# Tuning an antibody Fv against Emticicia RidA

The target was the enamine deaminase RidA from Emticicia: MITVQVSGSLQPAGHYAHAVVSNGLVFTSGILPIKIKTSEKLPVESGIEEQAAVVFDNLKQILAEAGSDATKVVKTTVYITDGNHWGVVNQLYATFFGNHKPARSIIPVKELHFGYQIELEAVAEL

The starting binder was this antibody Fv: VH: QVQLVQSGAEVKKPGSSVKVSCKASGGSFKYAVMSWVRQAPGQGLEYLGYIHRALDAENYNEKFKGRVTITADKSTSTAYMELSSLRSEDTAVYYCARTGYSNGKDGPYEHVWGQGTMVTVSS VL: DVVMTQSPLSLPVTLGQPASISCRSSQSLLDDGGNTYLNWFQQRPGQSPRRLIYKVSNRDSGVPDRFSGSGSGTDFTLKISRVEAEDVGVYYCMQSFEFPHTFGQGTKLEIK

In silico complex, binder last:
Amino acid sequence: MITVQVSGSLQPAGHYAHAVVSNGLVFTSGILPIKIKTSEKLPVESGIEEQAAVVFDNLKQILAEAGSDATKVVKTTVYITDGNHWGVVNQLYATFFGNHKPARSIIPVKELHFGYQIELEAVAEL
Amino acid sequence: QVQLVQSGAEVKKPGSSVKVSCKASGGSFKYAVMSWVRQAPGQGLEYLGYIHRALDAENYNEKFKGRVTITADKSTSTAYMELSSLRSEDTAVYYCARTGYSNGKDGPYEHVWGQGTMVTVSS
Amino acid sequence: DVVMTQSPLSLPVTLGQPASISCRSSQSLLDDGGNTYLNWFQQRPGQSPRRLIYKVSNRDSGVPDRFSGSGSGTDFTLKISRVEAEDVGVYYCMQSFEFPHTFGQGTKLEIK
């Protein structure tokens, strides 16, 4: 089992890794709109497009550090706090994955840490 | 308010390449989808592909894969479409379009078009 | 690719009268969140396309309320309640459900 931290990033602020690699699979932590290299938190009033873009960009960096990429993602779980954002999130999701279609859940929740509107976790192959 | 200004008309020989530019102003470039669509004379609209600069995500219509490259330069807020191995049937007006919130938040989800660039492929 | 089929392809209309354009998709445009990704565009002579309607029935900012969209699943309609001279042009439906996004053939609206 190998723990993954994006090169040049600060240590995670809690008891977790960016991802764990085990048995040929990459398991990411929950990914928030906090830029993974700099730990810069987006203002919570940022629009859903910017929050989602940061989340997907973080996913891209974590996968690359683990030796994987977006085409190898098998499962995503996307948490949203506003059902009205389903369409925008779905479109940005499709933009990010292109022709690749991971198994996907989009789950409405009451609130996310820091008041963010989106969080994502993923499982990928190596 | 978002505006897209494209480069001028071009006349090209078969087998050559063309690169069309699309400069955005008045809105967020980084977090928007920049798309390219073409329209042959007297014909309908055909989607070429897109780029999202912040995600480094791009996809191309399979019909043009291998011949089309879409890029973006955030520092100049400019998207580019390059089409190689030109044929006479590539003669068309090429449009760029931007999709995204105009105010970067919850405002209208806009679909803004450039003025179009005529590309003529003839021997 | 999702095939979009419009009818009619040519639509002569008397000024002040209603107009109706149909669009049919080869598959449902409804996602699992209840959104349907059907759009309508207007292209006036010599101009770039302009989006009129998104997600079946939502008018873009600045689009007159004489334009309305309806439909579900695979069958969609654009209506103009009272055609004005400025409405001359070609109208396209477009699906943004699946890549590549695809357009209908276009409907040329003319004043007769």
């Amino acid at each position: 089992m190998i723990t993954v931290q994006v090169s040049g990033s600060l240590q995670p602020a809690g008891h977790y890794a960016h991802a764990v690699v085990s048995n040929g699979l990459v398991f990411t932590s929950g990914i928030l709109p906090i830029k993974i290299k700099t730990s810069e938190k987006l203002p919570v009033e940022s629009g859903i497009e910017e929050q989602a873009a940061v989340v997907f960009d973080n996913l891209k960096q974590i996968l690359a550090e683990a030796g994987s990429d977006a085409t190898k993602v098998v499962k995503t779980t996307v948490y949203i706090t506003d059902g009205n954002h389903w369409g925008v999130v779905n479109q940005l999701y499709a933009t990010f994955f292109g022709n690749h279609k991971p198994a996907r859940s989009i789950i409405p929740v009451k609130e996310l840490h820091f008041g963010y509107q989106i969080e994502l976790e993923a499982v990928a192959e190596l | 308010q978002v505006q897209l200004v494209q480069s001028g008309a071009e006349v090209k020989k078969p087998g050559s390449s063309v690169k069309v530019s699309c400069k955005a102003s008045g809105g967020s470039f980084k977090y928007a989808v920049m798309s390219w669509v073409r329209q042959a004379p007297g014909q309908g609209l055909e989607y070429l592909g897109y780029i999202h600069r912040a995600l480094d995500a791009e996809n191309y219509n399979e019909k043009f894969k291998g011949r089309v490259t879409i890029t973006a330069d955030k520092s100049t807020s400019t998207a580019y479409m390059e089409l190689s191995s030109l044929r006479s049937e590539d003669t068309a007006v090429y449009y760029c379009a931007r999709t995204g919130y105009s105010n970067g938040k919850d405002g209208p989800y806009e679909h803004v078009w450039g003025q179009g660039t005529m590309v003529t492929v003839s021997s | 690719d999702v095939v979009m089929t419009q009818s009619p392809l040519s639509l002569p209309v008397t000024l002040g009268q209603p107009a109706s354009i149909s669009c049919r998709s080869s598959q449902s445009l409804l996602d699992d969140g209840g959104n349907t990704y059907l759009n309508w565009f207007q292209q006036r002579p010599g101009q770039s396309p302009r989006r009129l309607i998104y997600k079946v029935s939502n008018r873009d900012s600045g689009v007159p309320d004489r334009f309305s969209g309806s439909g579900s699943g695979t069958d969609f309609t654009l209506k103009i309640s009272r055609v004005e001279a400025e409405d001359v042009g070609v109208y396209y439906c477009m699906q943004s459900f699946e890549f590549p996004h695809t357009f209908g053939q276009g409907t040329k609206l003319e004043i007769k």

The site was mostly helical. On the target, acidic Glu49 and Glu50 lay on the same stretch as Ala53, Phe56 and Lys60. A second helical stretch ran from Trp86 to Phe96, followed by Asn99 and Lys101 in a loop and Arg104 on a strand.

Binder residues are labelled heavy or light, and numbering is sequential along each chain rather than by an antibody scheme. All structures and binding effects here are model predictions, so experiments might show something different. Each step was made on the best design up to that point, called the parent sequence, and compared with it.

## 1. Heavy Y101V

Once heavy Y101V was made, the predicted interaction with the target was severely undermined. Heavy Tyr101, in CDR-H3, had rested against target Glu49 and Val88, with a backbone hydrogen bond to Glu49. The variant could not be placed reliably, but short, branched valine probably could not fill the space of the ring. Tyrosine stayed.

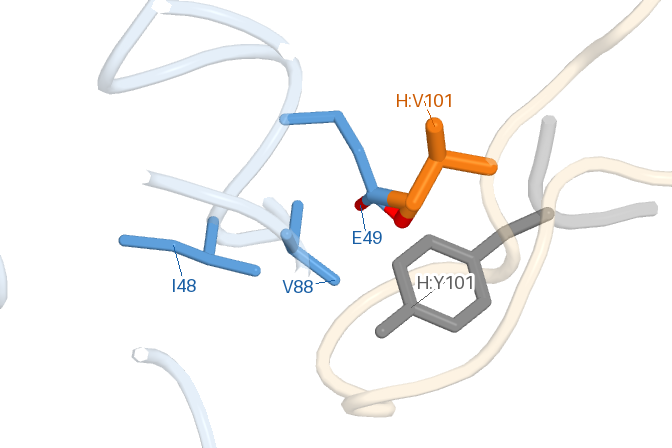
Heavy Y101V near target Ile48, Glu49 and Val88, with the old side chain gray, the new one orange and target residues blue. Each close-up shows one of several predicted models, with close polar atoms joined by dashes; only those that persist from model to model count as bonds in the text.

## 2. Light D32L

With light D32L in place, the Fv was predicted to bind worse. Light Asp32, in CDR-L1, had formed a salt bridge with target Arg104. No dependable pose emerged for the variant, though leucine has no charge with which to continue that pairing. The mutation was dropped.

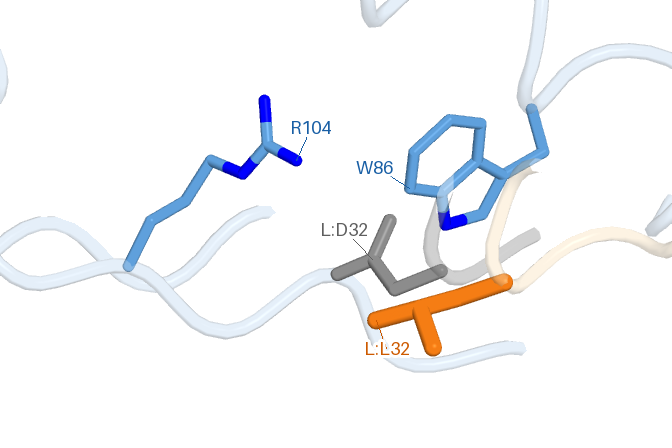
Light D32L beside target Trp86 and Arg104.

## 3. Light D31N

For predicted binding, light D31N was very harmful. Light Asp31 in CDR-L1 had hydrogen-bonded to target Asn90. Asparagine is similar in size and can also hydrogen-bond, so the charged carboxylate, a stronger acceptor, may have been what mattered. The variant's placement was too uncertain to check this, and the parent sequence stood.

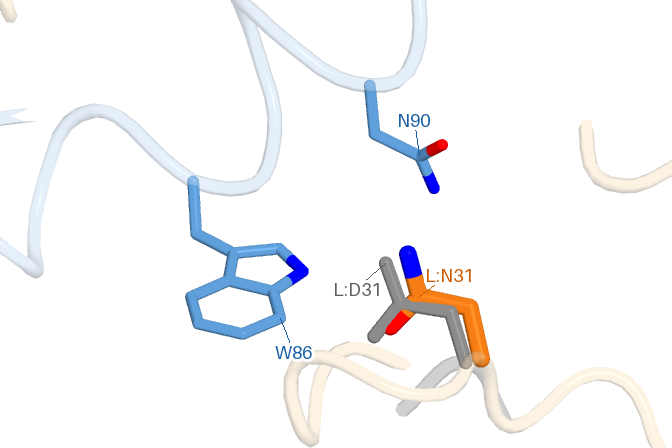
Light D31N laid onto the parent's pose, with target Trp86 and Asn90.

## 4. Light G33I

Once light G33I was introduced, the modelled interaction was much weaker. Light Gly33 had only grazed target Trp86, and the variant gave no trustworthy pose, so contacts explained little. Isoleucine may have crowded the interface or disfavored a CDR-L1 backbone shape that glycine allowed. Glycine was retained.

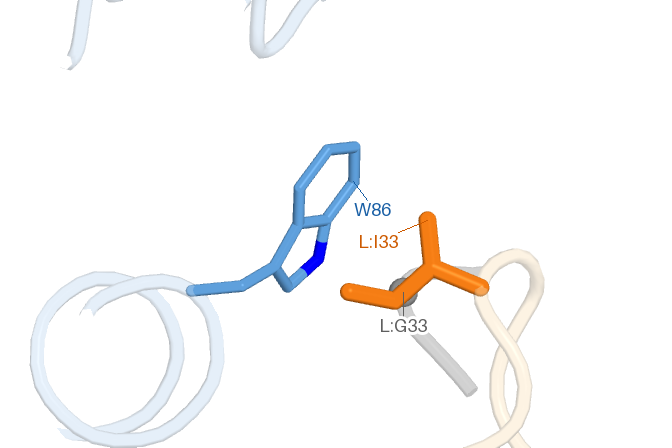
Light G33I laid onto the parent's pose, next to target Trp86.

## 5. Heavy Y31E

With heavy Y31E in place, the Fv was expected to bind about as well as before. Heavy Tyr31, in CDR-H1, had packed against target Glu50 and Ala53, whereas glutamate only brushed those two and Glu49.

Elsewhere, heavy Tyr101 gained packing against target Gln91 and Leu92, and heavy Lys30 no longer sat near the like charge of target Lys35. These shifts may have offset losing the ring and bringing an acid toward an acidic patch. The mutation was not carried forward.

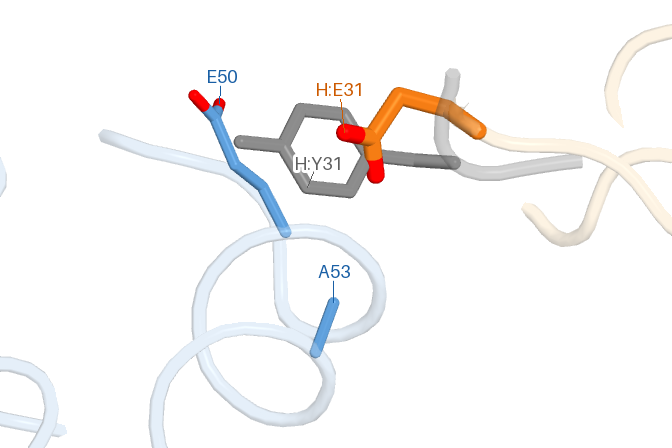
Heavy Y31E with target Glu50 and Ala53.

## 6. Heavy L55F and light D31L

For computed binding, heavy L55F together with light D31L was very damaging. Heavy Leu55, in CDR-H2, had nestled against target Ala53, Phe56 and Phe96, with a backbone hydrogen bond to target Lys60. Phenylalanine may have been too bulky there, while light Leu31 could not replace aspartate's hydrogen bond to target Asn90.

The variant had no reliable pose. Since changing light Asp31 alone had been very costly in step 3, the effect of heavy Phe55 remained unknown. Neither mutation was kept.

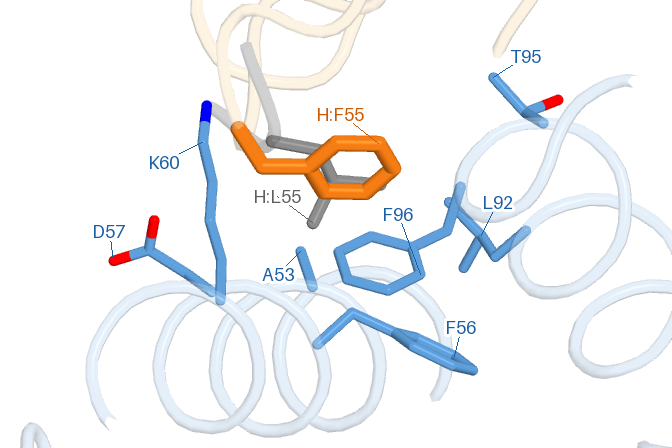
Heavy L55F among target Ala53, Phe56, Asp57, Lys60, Leu92, Thr95 and Phe96.

## 7. Light D32N

Once light D32N was made, the predicted interaction was greatly weakened, and the Fv could not be positioned with confidence. Asparagine kept roughly the shape and polarity of light Asp32 but could not form its salt bridge with target Arg104. With both neutral replacements faring badly, charge was the likely requirement, although the contacts did not explain why asparagine cost more than leucine. Aspartate stayed.

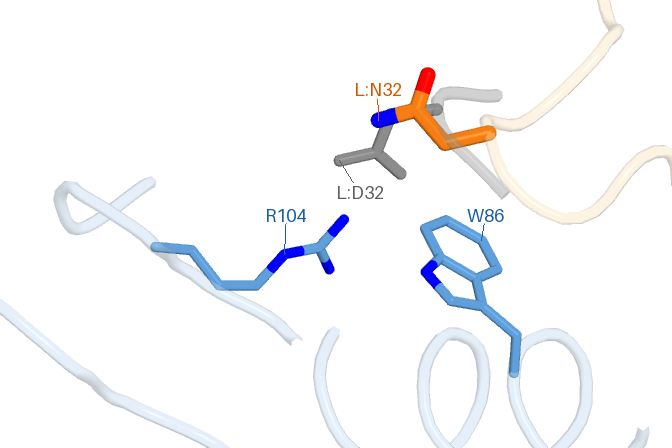
Light D32N beside target Trp86 and Arg104.

## 8. Light S96T

With light S96T in place, the Fv was predicted to bind better. This CDR-L3 position made only glancing contact with target Gln91, as either serine or threonine. Threonine keeps the hydroxyl and adds a methyl group, but no new contact accounted for the gain. The variant became the parent sequence.

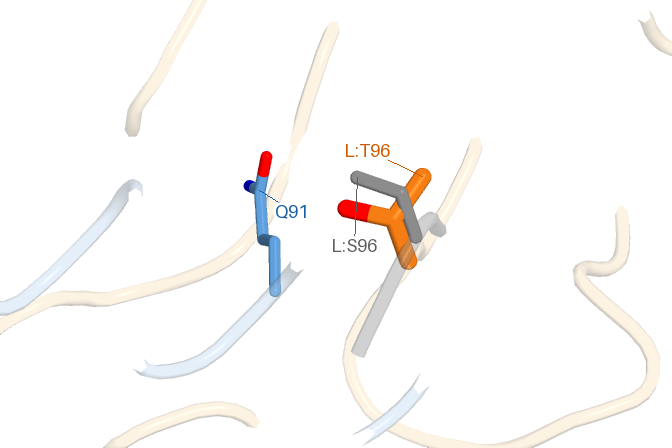
Light S96T near target Gln91.

## 9. Heavy G100R

For modelled binding, heavy G100R was beneficial. Heavy Gly100 in CDR-H3 had scarcely reached target Glu49. Arginine lay against that residue and formed salt bridges with both it and target Glu50, its long, positive side chain suiting the acidic patch.

Next door, heavy Tyr101 gained packing against target Gln91 and Leu92 and a hydrogen bond to target Thr95. The benefit may therefore have combined charge pairing with a better-seated ring. The mutation was carried forward.

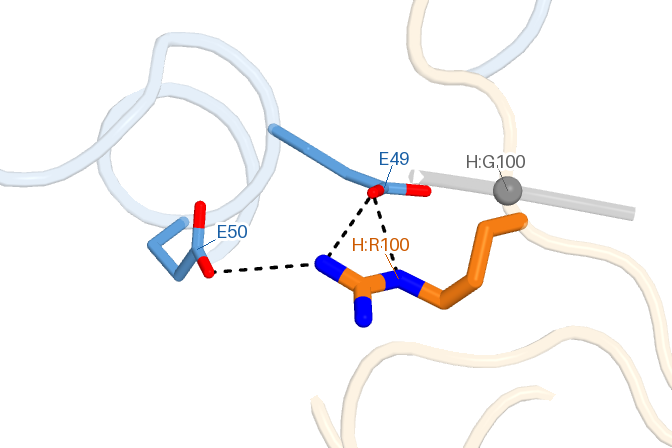
Heavy G100R with target Glu49 and Glu50.

## 10. Heavy Y101R and heavy S102N

Once heavy Y101R and S102N were made, the computed interaction was badly undermined. Heavy Tyr101 had contacted target Val88, Gln91 and Leu92, with a hydrogen bond to Thr95 and a backbone one to Glu49. Heavy Ser102 had only skimmed target Glu49 and Val88.

No credible pose was obtained. Losing the ring was the likelier cause, given step 1, but the two mutations were not tested separately. Both were discarded.

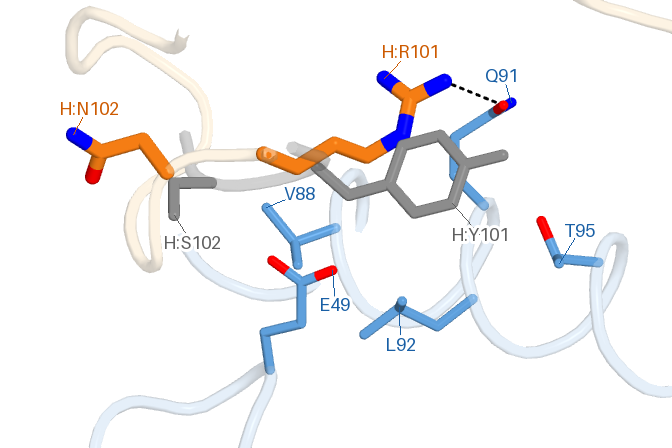
Heavy Y101R and S102N with target Glu49, Val88, Gln91, Leu92 and Thr95.

## 11. Heavy Y31F and light T96S

With heavy Y31F and light T96S in place, the Fv was expected to bind better. Without its hydroxyl, the ring at heavy 31 packed against target Glu49 and Glu50 instead of Glu50 and Ala53. Light 96 returned to serine, with no lasting target contact before or after.

Heavy Leu55 also gained packing against target Leu92. In exchange, heavy Asp56 lost its packing against target Lys60, heavy Arg100 its salt bridge to target Glu50, and heavy Tyr101 its backbone hydrogen bond to target Glu49. Neither mutation could be credited alone, and both entered the parent sequence.

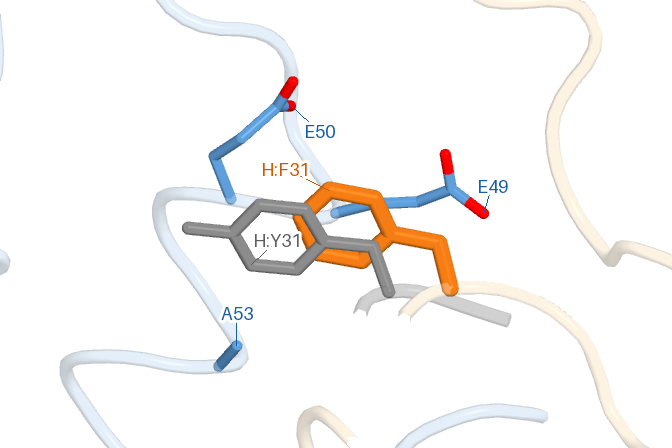
Heavy Y31F with target Glu49, Glu50 and Ala53.

## 12. Heavy F31H

For predicted binding, heavy F31H was harmful. Histidine lay against target Glu49 and Glu50 just as phenylalanine had, so the contacts did not explain the drop. Possibly the smaller, more polar ring was a poorer match for the methylene groups of those glutamates. Phenylalanine stayed.

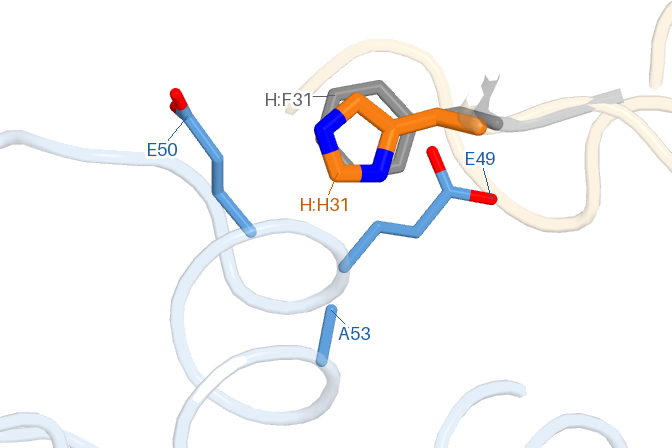
Heavy F31H with target Glu49, Glu50 and Ala53.

## 13. Heavy Y101F

Once heavy Y101F was made, the modelled interaction remained about as strong as in the parent sequence. Phenylalanine kept the packing against target Gln91 and Leu92 but lost the hydrogen bond to target Thr95. Alongside the valine and arginine variants, this suggested that the ring mattered much more than its hydroxyl. The parent sequence kept tyrosine.

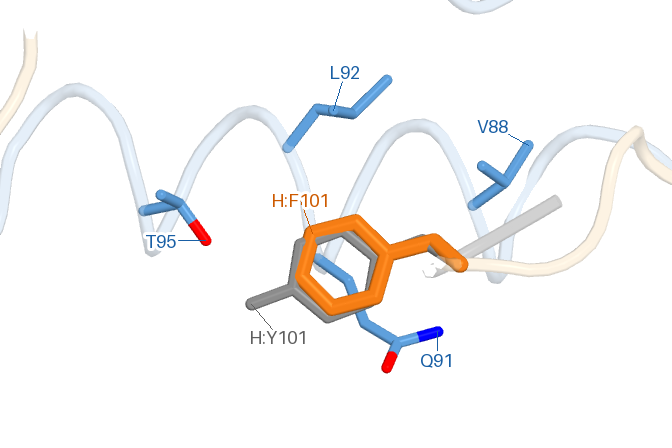
Heavy Y101F with target Val88, Gln91, Leu92 and Thr95.

## 14. Light Y37Q

With light Y37Q in place, the Fv was predicted to bind less well. Light Tyr37 in CDR-L1 had leaned against target Gln91, which the new glutamine hardly reached. A flexible amide probably offered less packing surface than the flat ring, and the mutation was not kept.

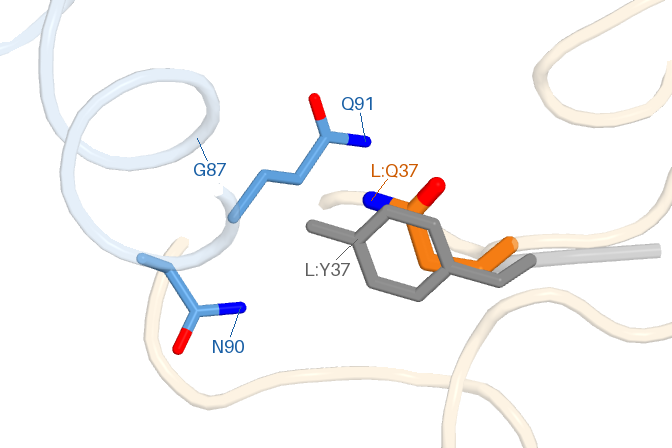
Light Y37Q with target Gly87, Asn90 and Gln91.

## The final design and what the target favors

The best design overall came from step 11: VH: QVQLVQSGAEVKKPGSSVKVSCKASGGSFKFAVMSWVRQAPGQGLEYLGYIHRALDAENYNEKFKGRVTITADKSTSTAYMELSSLRSEDTAVYYCARTRYSNGKDGPYEHVWGQGTMVTVSS VL: DVVMTQSPLSLPVTLGQPASISCRSSQSLLDDGGNTYLNWFQQRPGQSPRRLIYKVSNRDSGVPDRFSGSGSGTDFTLKISRVEAEDVGVYYCMQSFEFPHTFGQGTKLEIK

It differed from the start by heavy Y31F and heavy G100R, light S96T having been reversed. Its predicted binding was far better than that of the starting Fv, and its interface was modelled with confidence.

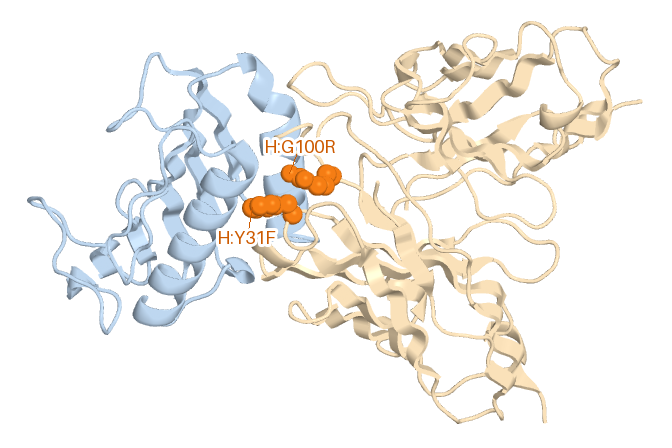
The whole final complex, with the target pale blue, the binder pale orange and side chains that differ from the start as orange spheres.

On the heavy chain, the predictions favored arginine at 100 against target Glu49, and an aromatic ring, tyrosine or phenylalanine, at 101 over target Gln91 and Leu92. At heavy 31 they preferred phenylalanine to histidine, although glutamate had matched tyrosine in the starting background.

On the light chain, they favored aspartates at 31 and 32, facing target Asn90 and Arg104 respectively, along with glycine at 33 and tyrosine at 37 against target Gln91.

Other contacts in the final model were never tested individually. Heavy Leu55 sat against target Phe56, Leu92, Thr95 and Phe96, heavy Tyr50 and His52 met target Thr95, and heavy Asn59 hydrogen-bonded to target Asn99. Salt bridges joined heavy Asp56 to target Lys60 and light Glu98 to target Lys101.

The predictions argued against removing the ring at heavy 101 or light 37, placing a bulky residue such as isoleucine at light 33, and neutralizing light Asp31 or Asp32, even with a replacement as similar as asparagine.